Scientist: The surface this minibinder covers is mostly helical, mixing acidic side chains with tyrosines and leucines. It belongs to a DUF2750 domain-containing protein from Gammaproteobacteria.

The target sequence: MRYEPYQDEYAAVPTMTDEELLEYFLYRILETDEIWGLKDGPIWQTRKIGGQTTLPVWPFKRFAEEAAVGEWQHCKPAADSMEYFIYRTLNKLAAQNAMIDIMPRTSGAGCLITPQRLLTILENTMHSGEYTLED

The starting binder, 70 residues long: SREARRERLRGNPRFRRRIAQIAIRLLRSLLARAGDEETRAGYRDLVVNWLEDAVFTPAEIEAIVAAAES

Modelled complex:
Amino acid sequence: MRYEPYQDEYAAVPTMTDEELLEYFLYRILETDEIWGLKDGPIWQTRKIGGQTTLPVWPFKRFAEEAAVGEWQHCKPAADSMEYFIYRTLNKLAAQNAMIDIMPRTSGAGCLITPQRLLTILENTMHSGEYTLED
Amino acid sequence: SREARRERLRGNPRFRRRIAQIAIRLLRSLLARAGDEETRAGYRDLVVNWLEDAVFTPAEIEAIVAAAES
């Protein structure tokens, strides 16, 4: 079980498109069962993008640690399991009309996605409905 | 535990197929925009390493890479 990115991932991630970042994120969290963010005390750290509250997320602790700079330098990495993320965190974000920023990078935002769309993708992958992960 | 949950998921062939589909889509996209063969080889090696960590067989990995290159 691997909980840290390979060195080659560090080289590839900055060049990925939004869709590639989403696929990379999905691949990695299926293996780790960990979705990382940053917390300021008990509160998930967010930022405003285009006037919307936006939660940054990463598939590895190391990425979240590296993002804890500048205005986020007081934050600590924290993770949800995929189950907690799907059934608690995404519901809270949807109620706040918030967005999710998958894999933000030094150059800016990663893949911006609504909690509703991410929930649909994860449910289809984890078969939280009545059908299997197949198709 | 996380290890126990992961072992159960690894035994689910439909879950493994979803992981393979994600790997195919990602590798295909990376290869489509690689500017030279050295970069393409690097992307193939990266995804091969991921699939080996997920305990895909060499035959499965070769099929996944071939699908991404087609």

Colleague: Every structure and effect on binding here comes from computational prediction, not from a laboratory test. Each variant is compared with the baseline, the best design so far.

Scientist: In the binder, Glu3 has no steady target contact, while Asp53 hydrogen-bonds to target Tyr6. Does predicted binding survive Glu3→Lys with Asp53→Trp intact?

Colleague: No, it weakens, and no reliable bound arrangement emerges. Losing the aspartate's hydrogen bond may matter, but the two mutations cannot be separated.

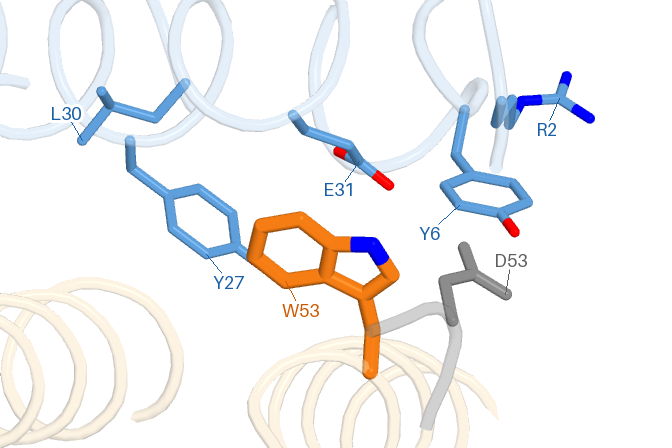
Binder Asp53→Trp, with the old side chain gray, the new one orange, and target residues including Tyr6, Tyr27 and Glu31 blue. Dashes in these pictures mark polar contacts in a single prediction; a bond that most other predictions lack is treated as absent in the text.

Scientist: Binder Arg25 forms a salt bridge with target Glu23. Is Arg25→Met predicted to strengthen or weaken binding?

Colleague: Weaken it. The binder's placement becomes uncertain, plausibly because neutral methionine cannot pair with that negative charge.

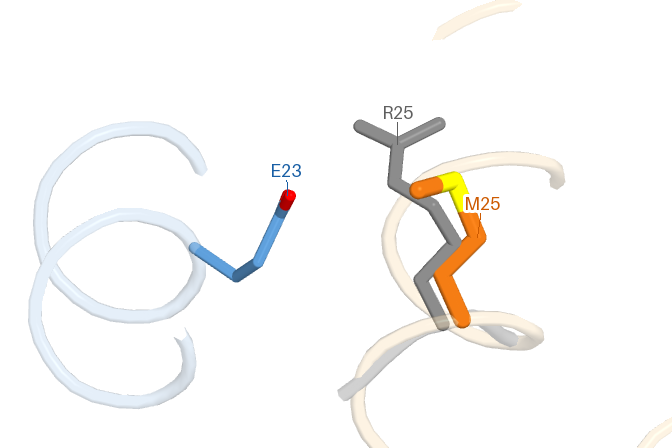
Binder Arg25→Met, laid onto the baseline pose beside target Glu23.

Scientist: Binder Leu26 rests against target Glu20, Glu23 and Tyr24, and binder Trp50 against target Tyr6, Glu9, Tyr24, Tyr27 and Arg28. Is Leu26→Arg with Trp50→Tyr an improvement or a regression?

Colleague: A large predicted regression, with no dependable pose. Arginine may fit poorly where leucine packs, though either mutation could be responsible.

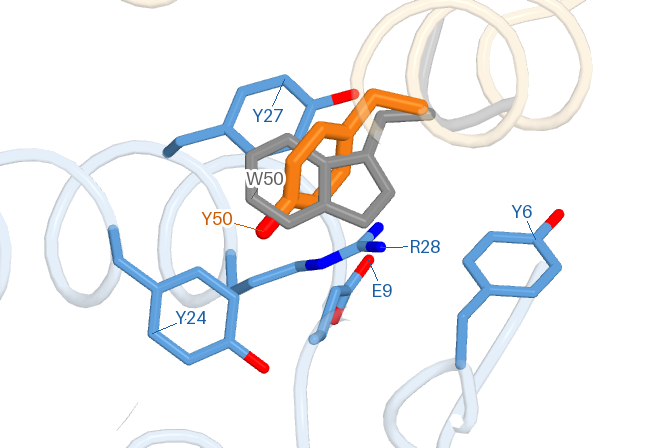
Binder Trp50→Tyr among target Tyr6, Glu9, Tyr24, Tyr27 and Arg28.

Scientist: How does Leu26→Val alone, at that same contact with target Glu20, Glu23 and Tyr24, affect recognition?

Colleague: Predicted recognition suffers badly, and the binder finds no clear seat. Valine is probably too short to reach, and its branching near the backbone suits helices less well.

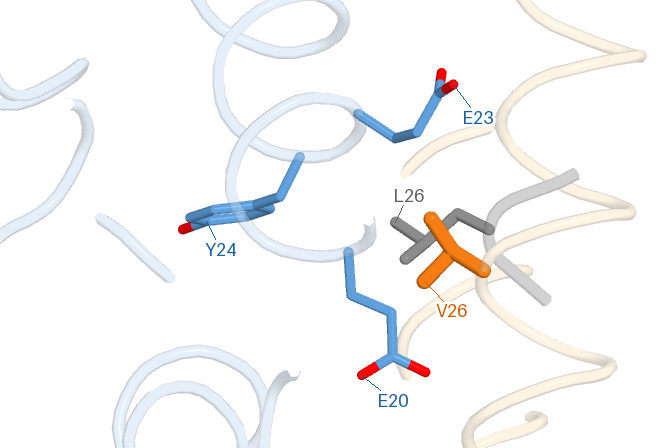
Binder Leu26→Val facing target Glu20, Glu23 and Tyr24.

Scientist: Binder Ile22 lies against the target's Glu23, Leu26 and Tyr27. Does the Ile22→Lys variant bind more tightly?

Colleague: No, predicted binding is weaker, and the contacts are unresolved. Despite the nearby glutamate, this spot seems to need nonpolar bulk against the leucine and the aromatic ring.

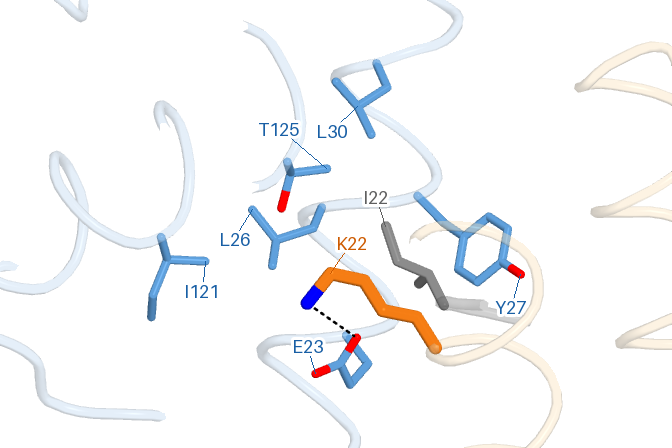
Binder Ile22→Lys near the target's Glu23, Leu26, Tyr27 and Leu30.

Scientist: Binder Arg25 and Leu26 both touch target Glu23. What consequence does Arg25→Asn with Leu26→Phe have?

Colleague: Modelled binding becomes weaker, without a trustworthy pose. The missing charge, the bulkier ring, or both could account for it.

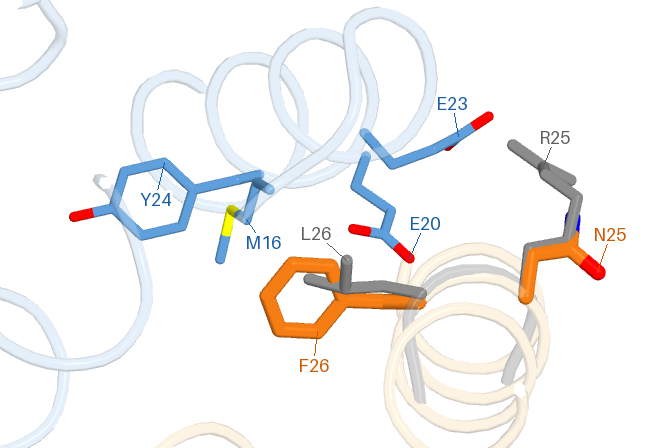
Binder Arg25→Asn and Leu26→Phe, laid onto the baseline pose by target Met16, Glu20, Glu23 and Tyr24.

Scientist: Ile19, in the binder's second helix, touches target Tyr27. Does predicted binding survive Ile19→Met?

Colleague: Yes, and it improves greatly. Methionine keeps that contact and also reaches the target's Leu30 and Glu31, although the binder's own Leu30 loosens from target Glu20. The longer, flexible chain probably follows the surface better. This becomes the baseline.

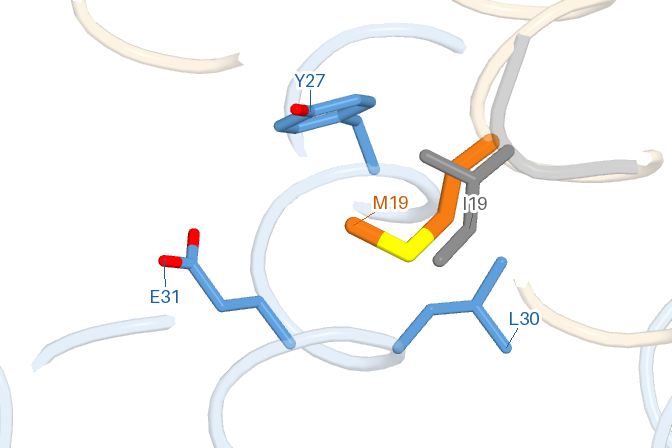
Binder Ile19→Met beside target Tyr27, Leu30 and Glu31.

Scientist: Asn49, in the binder's third helix, leans on target Tyr6. Is Asn49→His expected to strengthen or weaken binding?

Colleague: Strengthen it, so His49 is carried forward. It meets the same tyrosine, perhaps offering a broader face. Elsewhere, binder Arg8 and Arg14 gain hydrogen bonds to the target backbone at Glu31 and Thr125 respectively, and binder Tyr43 gains one to target Thr15.

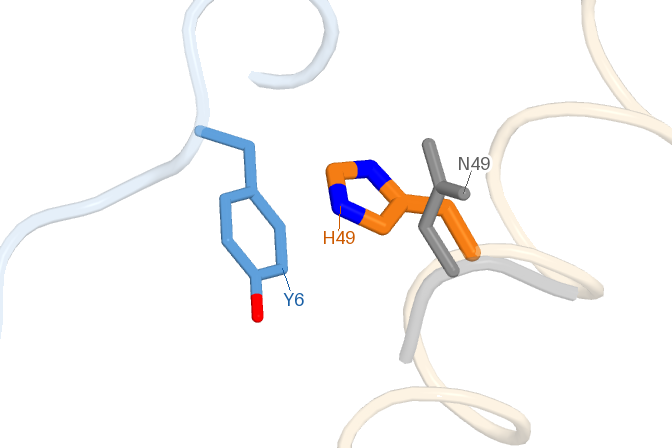
Binder Asn49→His next to target Tyr6.

Scientist: Binder Arg18 touches target Leu30 and Leu133 and hydrogen-bonds to target Thr125. Binder Asp53 bonds to target Tyr6 but sits near the like charge of target Glu31. Is Arg18→Lys with Asp53→Ser an improvement or a regression?

Colleague: A large regression in the prediction. Ser53 hydrogen-bonds to both target Tyr6 and Glu31, but Lys18 merely touches target Thr125, and binder Arg5 and Arg8 lose their polar links to target Glu31. Those losses may outweigh the relief from repulsion.

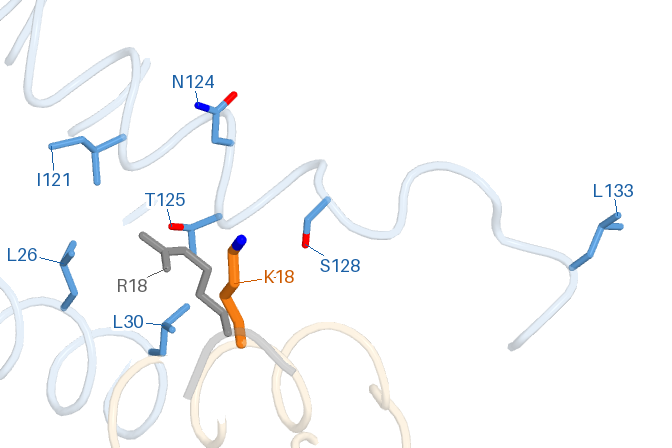
Binder Arg18→Lys with target residues including Leu30, Thr125 and Leu133.

Scientist: The binder's Leu30 only grazes target Met16 and Glu20. What does Leu30→Val do to recognition?

Colleague: Computed recognition suffers greatly. Valine rests on target Glu20, and binder Arg25 and Arg33 gain packing, so the contacts don't explain it. Valine's lower helix propensity is one possibility.

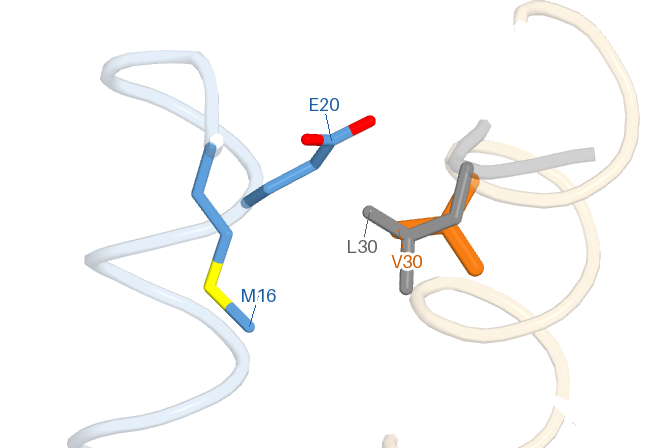
Binder Leu30→Val near target Met16 and Glu20.

Scientist: Binder Arg8 hydrogen-bonds to the backbone of target Glu31, and binder Leu51 touches target Tyr27. Does Arg8→Thr with Leu51→Ile give tighter binding?

Colleague: No, predicted binding is far weaker. Ile51 keeps the tyrosine contact, but Thr8 has no stable partner, the binder shifts, and its Arg5 loses a salt bridge to target Glu31. Threonine may be too short to anchor the first helix, though Ile51 could contribute.

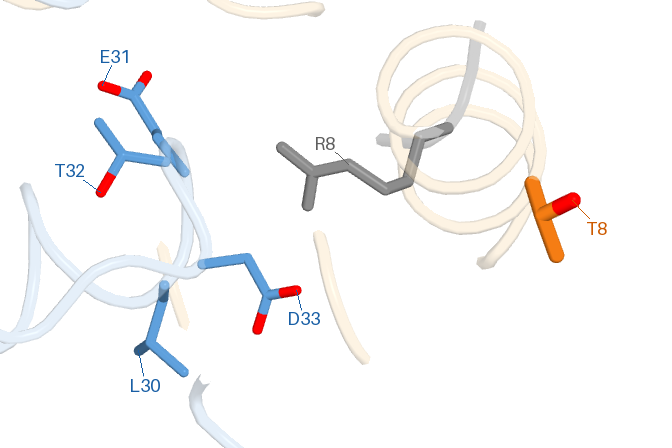
Binder Arg8→Thr opposite target Leu30, Glu31, Thr32 and Asp33.

Scientist: Besides that Arg8 bond, binder Met19 spans target Tyr27, Leu30 and Glu31. What follows from Arg8→Tyr with Met19→Ile?

Colleague: Modelled binding becomes much weaker. Tyr8 just brushes target Gly129, while binder Ile19 and Arg5 lose touch with target Glu31. A looser hold around that glutamate is a likely cause.

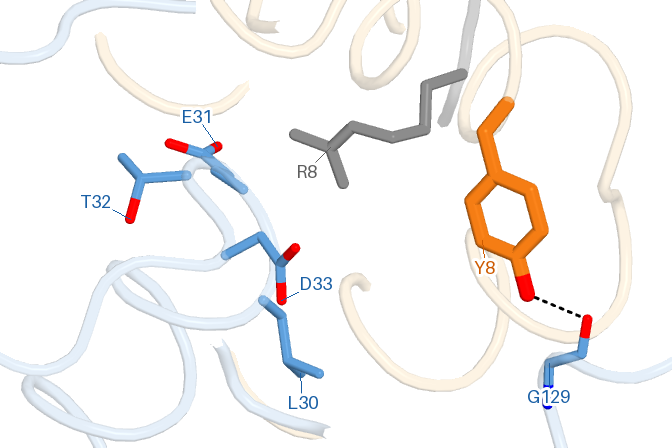
Binder Arg8→Tyr with target Leu30 through Asp33, and Gly129.

Scientist: Binder Ile22 still sits against the target's Glu23, Leu26 and Tyr27. Does binding survive Ile22→Val intact?

Colleague: No, it is predicted to weaken sharply. Valine touches the same residues, although binder Tyr43 loses its bond to target Thr15. The contacts hardly explain so large a drop; perhaps the smaller side chain leaves a gap.

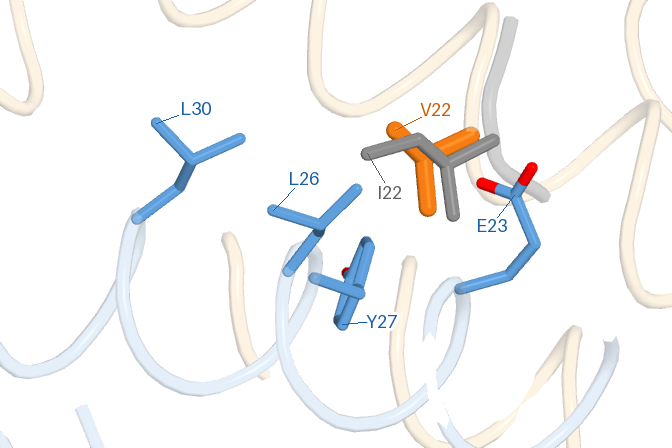
Binder Ile22→Val against target Glu23, Leu26, Tyr27 and Leu30.

Scientist: Binder Leu26 now contacts target Glu20 and Tyr24, and binder Leu51 target Tyr27. Is Leu26→Asp with Leu51→Ile predicted to strengthen or weaken binding?

Colleague: Weaken it severely, leaving no credible docking. Nearby target glutamates would probably repel aspartate, though its effect is not isolated.

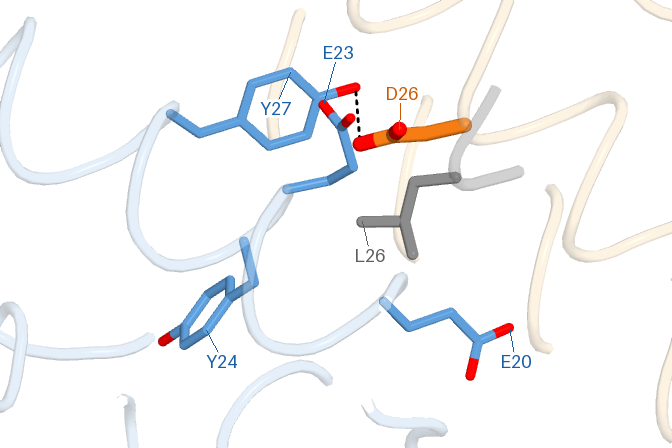
Binder Leu26→Asp facing target Glu20, Glu23, Tyr24 and Tyr27.

Scientist: Binder Trp50 nestles among target Tyr6, Tyr24, Tyr27 and Arg28 and hydrogen-bonds to target Glu9. Is Trp50→Ala an improvement or a regression?

Colleague: Neither; it is predicted to perform on par, and the baseline keeps tryptophan. Alanine touches only target Tyr27 and Arg28, while binder Arg5 trades its salt bridge for bonds to the target backbone. The contacts don't explain this tolerance, but a residue that touches much can evidently be dispensable.

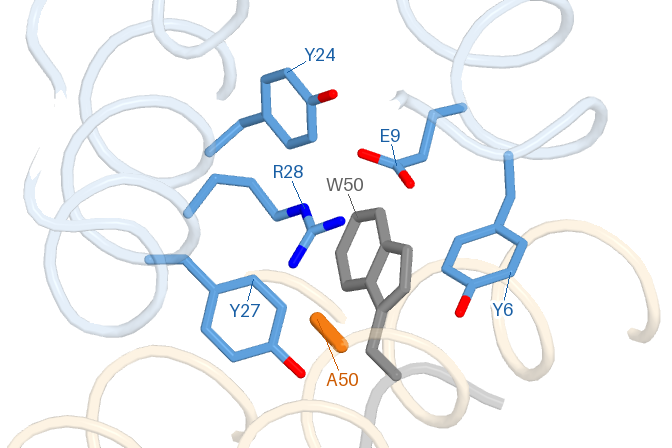
Binder Trp50→Ala among target Tyr6, Glu9, Tyr24, Tyr27 and Arg28.

Scientist: Binder Leu9 touches target Glu31, and binder Leu26 target Glu20 and Tyr24. How does Leu9→Thr with Leu26→Tyr affect recognition?

Colleague: Predicted recognition suffers heavily, with no settled placement. Threonine may give up packing, or tyrosine may fit the leucine's site poorly.

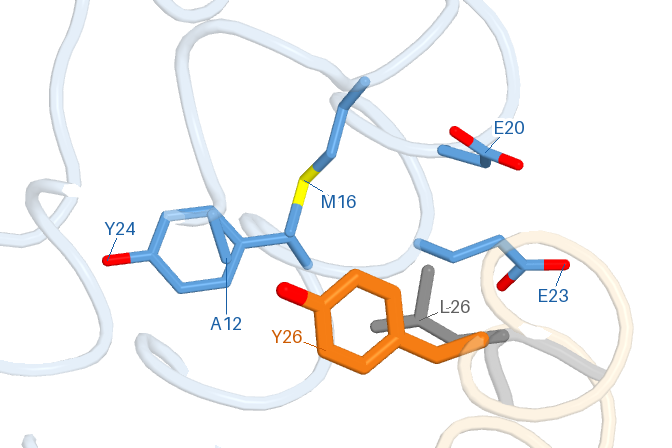
Binder Leu26→Tyr, laid onto the baseline pose near target Met16, Glu20, Glu23 and Tyr24.

Scientist: Binder Phe15 contacts target Leu30, Met82, Thr125 and Met126, and binder Arg18 target Leu30, Thr125 and Leu133. Does Phe15→Leu with Arg18→Ala give tighter binding?

Colleague: Yes, predicted binding is tighter, and both join the baseline. Leu15 keeps only target Leu30, while Ala18 lies against target Gly129 with a backbone-to-backbone hydrogen bond. Target Glu130 gains a salt bridge from binder Arg17 and a hydrogen bond from binder Gln21, though binder Arg14 releases target Thr125. Together, the smaller side chains may let this target loop approach.

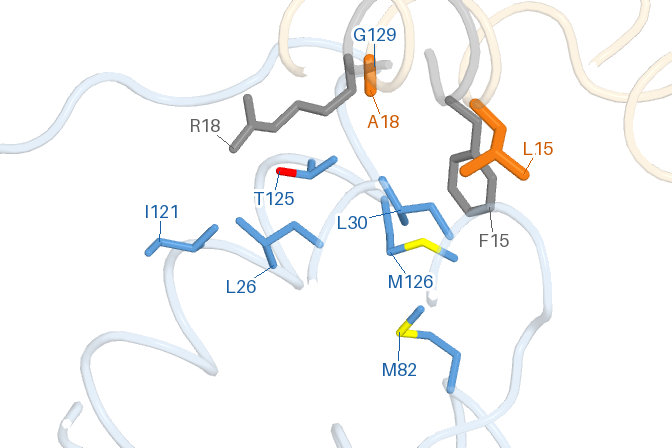
Binder Phe15→Leu and Arg18→Ala with target residues including Leu30, Met82, Thr125 and Gly129.

Scientist: Binder Leu26 meets target Glu20, Glu23 and Tyr24, and binder Leu46 target Tyr6, Asp8 and Glu9. What consequence does Leu26→Phe with Leu46→Phe have?

Colleague: Computed binding becomes weaker. Both rings reach target Met16, but Phe26 loses target Tyr24 and Phe46 loses target Tyr6. The added bulk may displace better-fitting contacts.

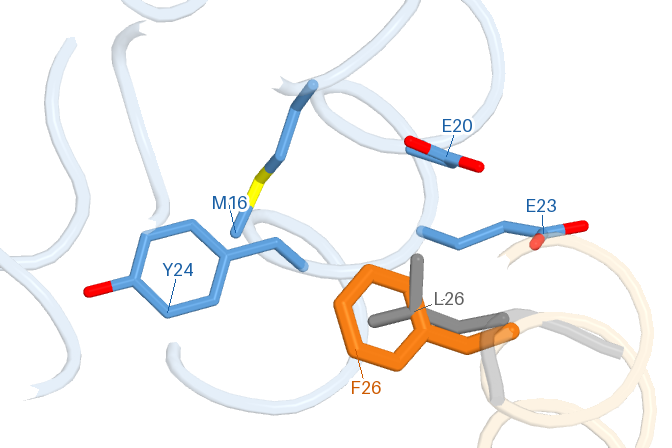
Binder Leu26→Phe beside target Met16, Glu20, Glu23 and Tyr24.

Scientist: Which design ranks best overall?

Colleague: The one carrying Phe15→Leu, Arg18→Ala, Ile19→Met and Asn49→His. It is predicted to bind far better than the start, with a confidently modelled interface.

Its sequence: SREARRERLRGNPRLRRAMAQIAIRLLRSLLARAGDEETRAGYRDLVVHWLEDAVFTPAEIEAIVAAAES

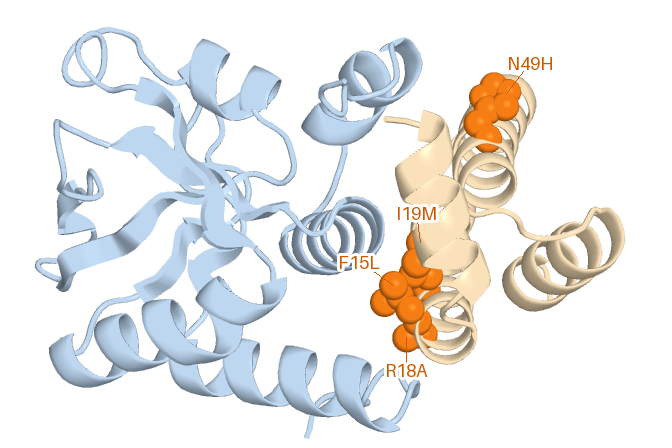
The whole final complex, with the target pale blue, the binder pale orange, and side chains that differ from the start as orange spheres.

Scientist: So what does this target want from a binder?

Colleague: The predictions favor a closely fitted nonpolar stripe on the binder's second helix: Met19, Ile22 and Leu26, lying along the target helix from Glu20 to Glu31. They also favor arginines around it, with binder Arg25 pairing with target Glu23 and, on less direct evidence, binder Arg8 reaching the backbone at target Glu31. Binder His49 suits target Tyr6, and the smaller Leu15 and Ala18, as a pair, suit the target loop at Gly129 and Glu130. Binder position 50 tolerates alanine.

In the binder, the predictions disfavor valine at 22, 26 or 30, lysine at 22, and removing the charge at 25. Every variant that replaces the binder's Leu26, whether with a smaller, charged or aromatic side chain, is predicted to bind more weakly, although only valine appears without a second mutation.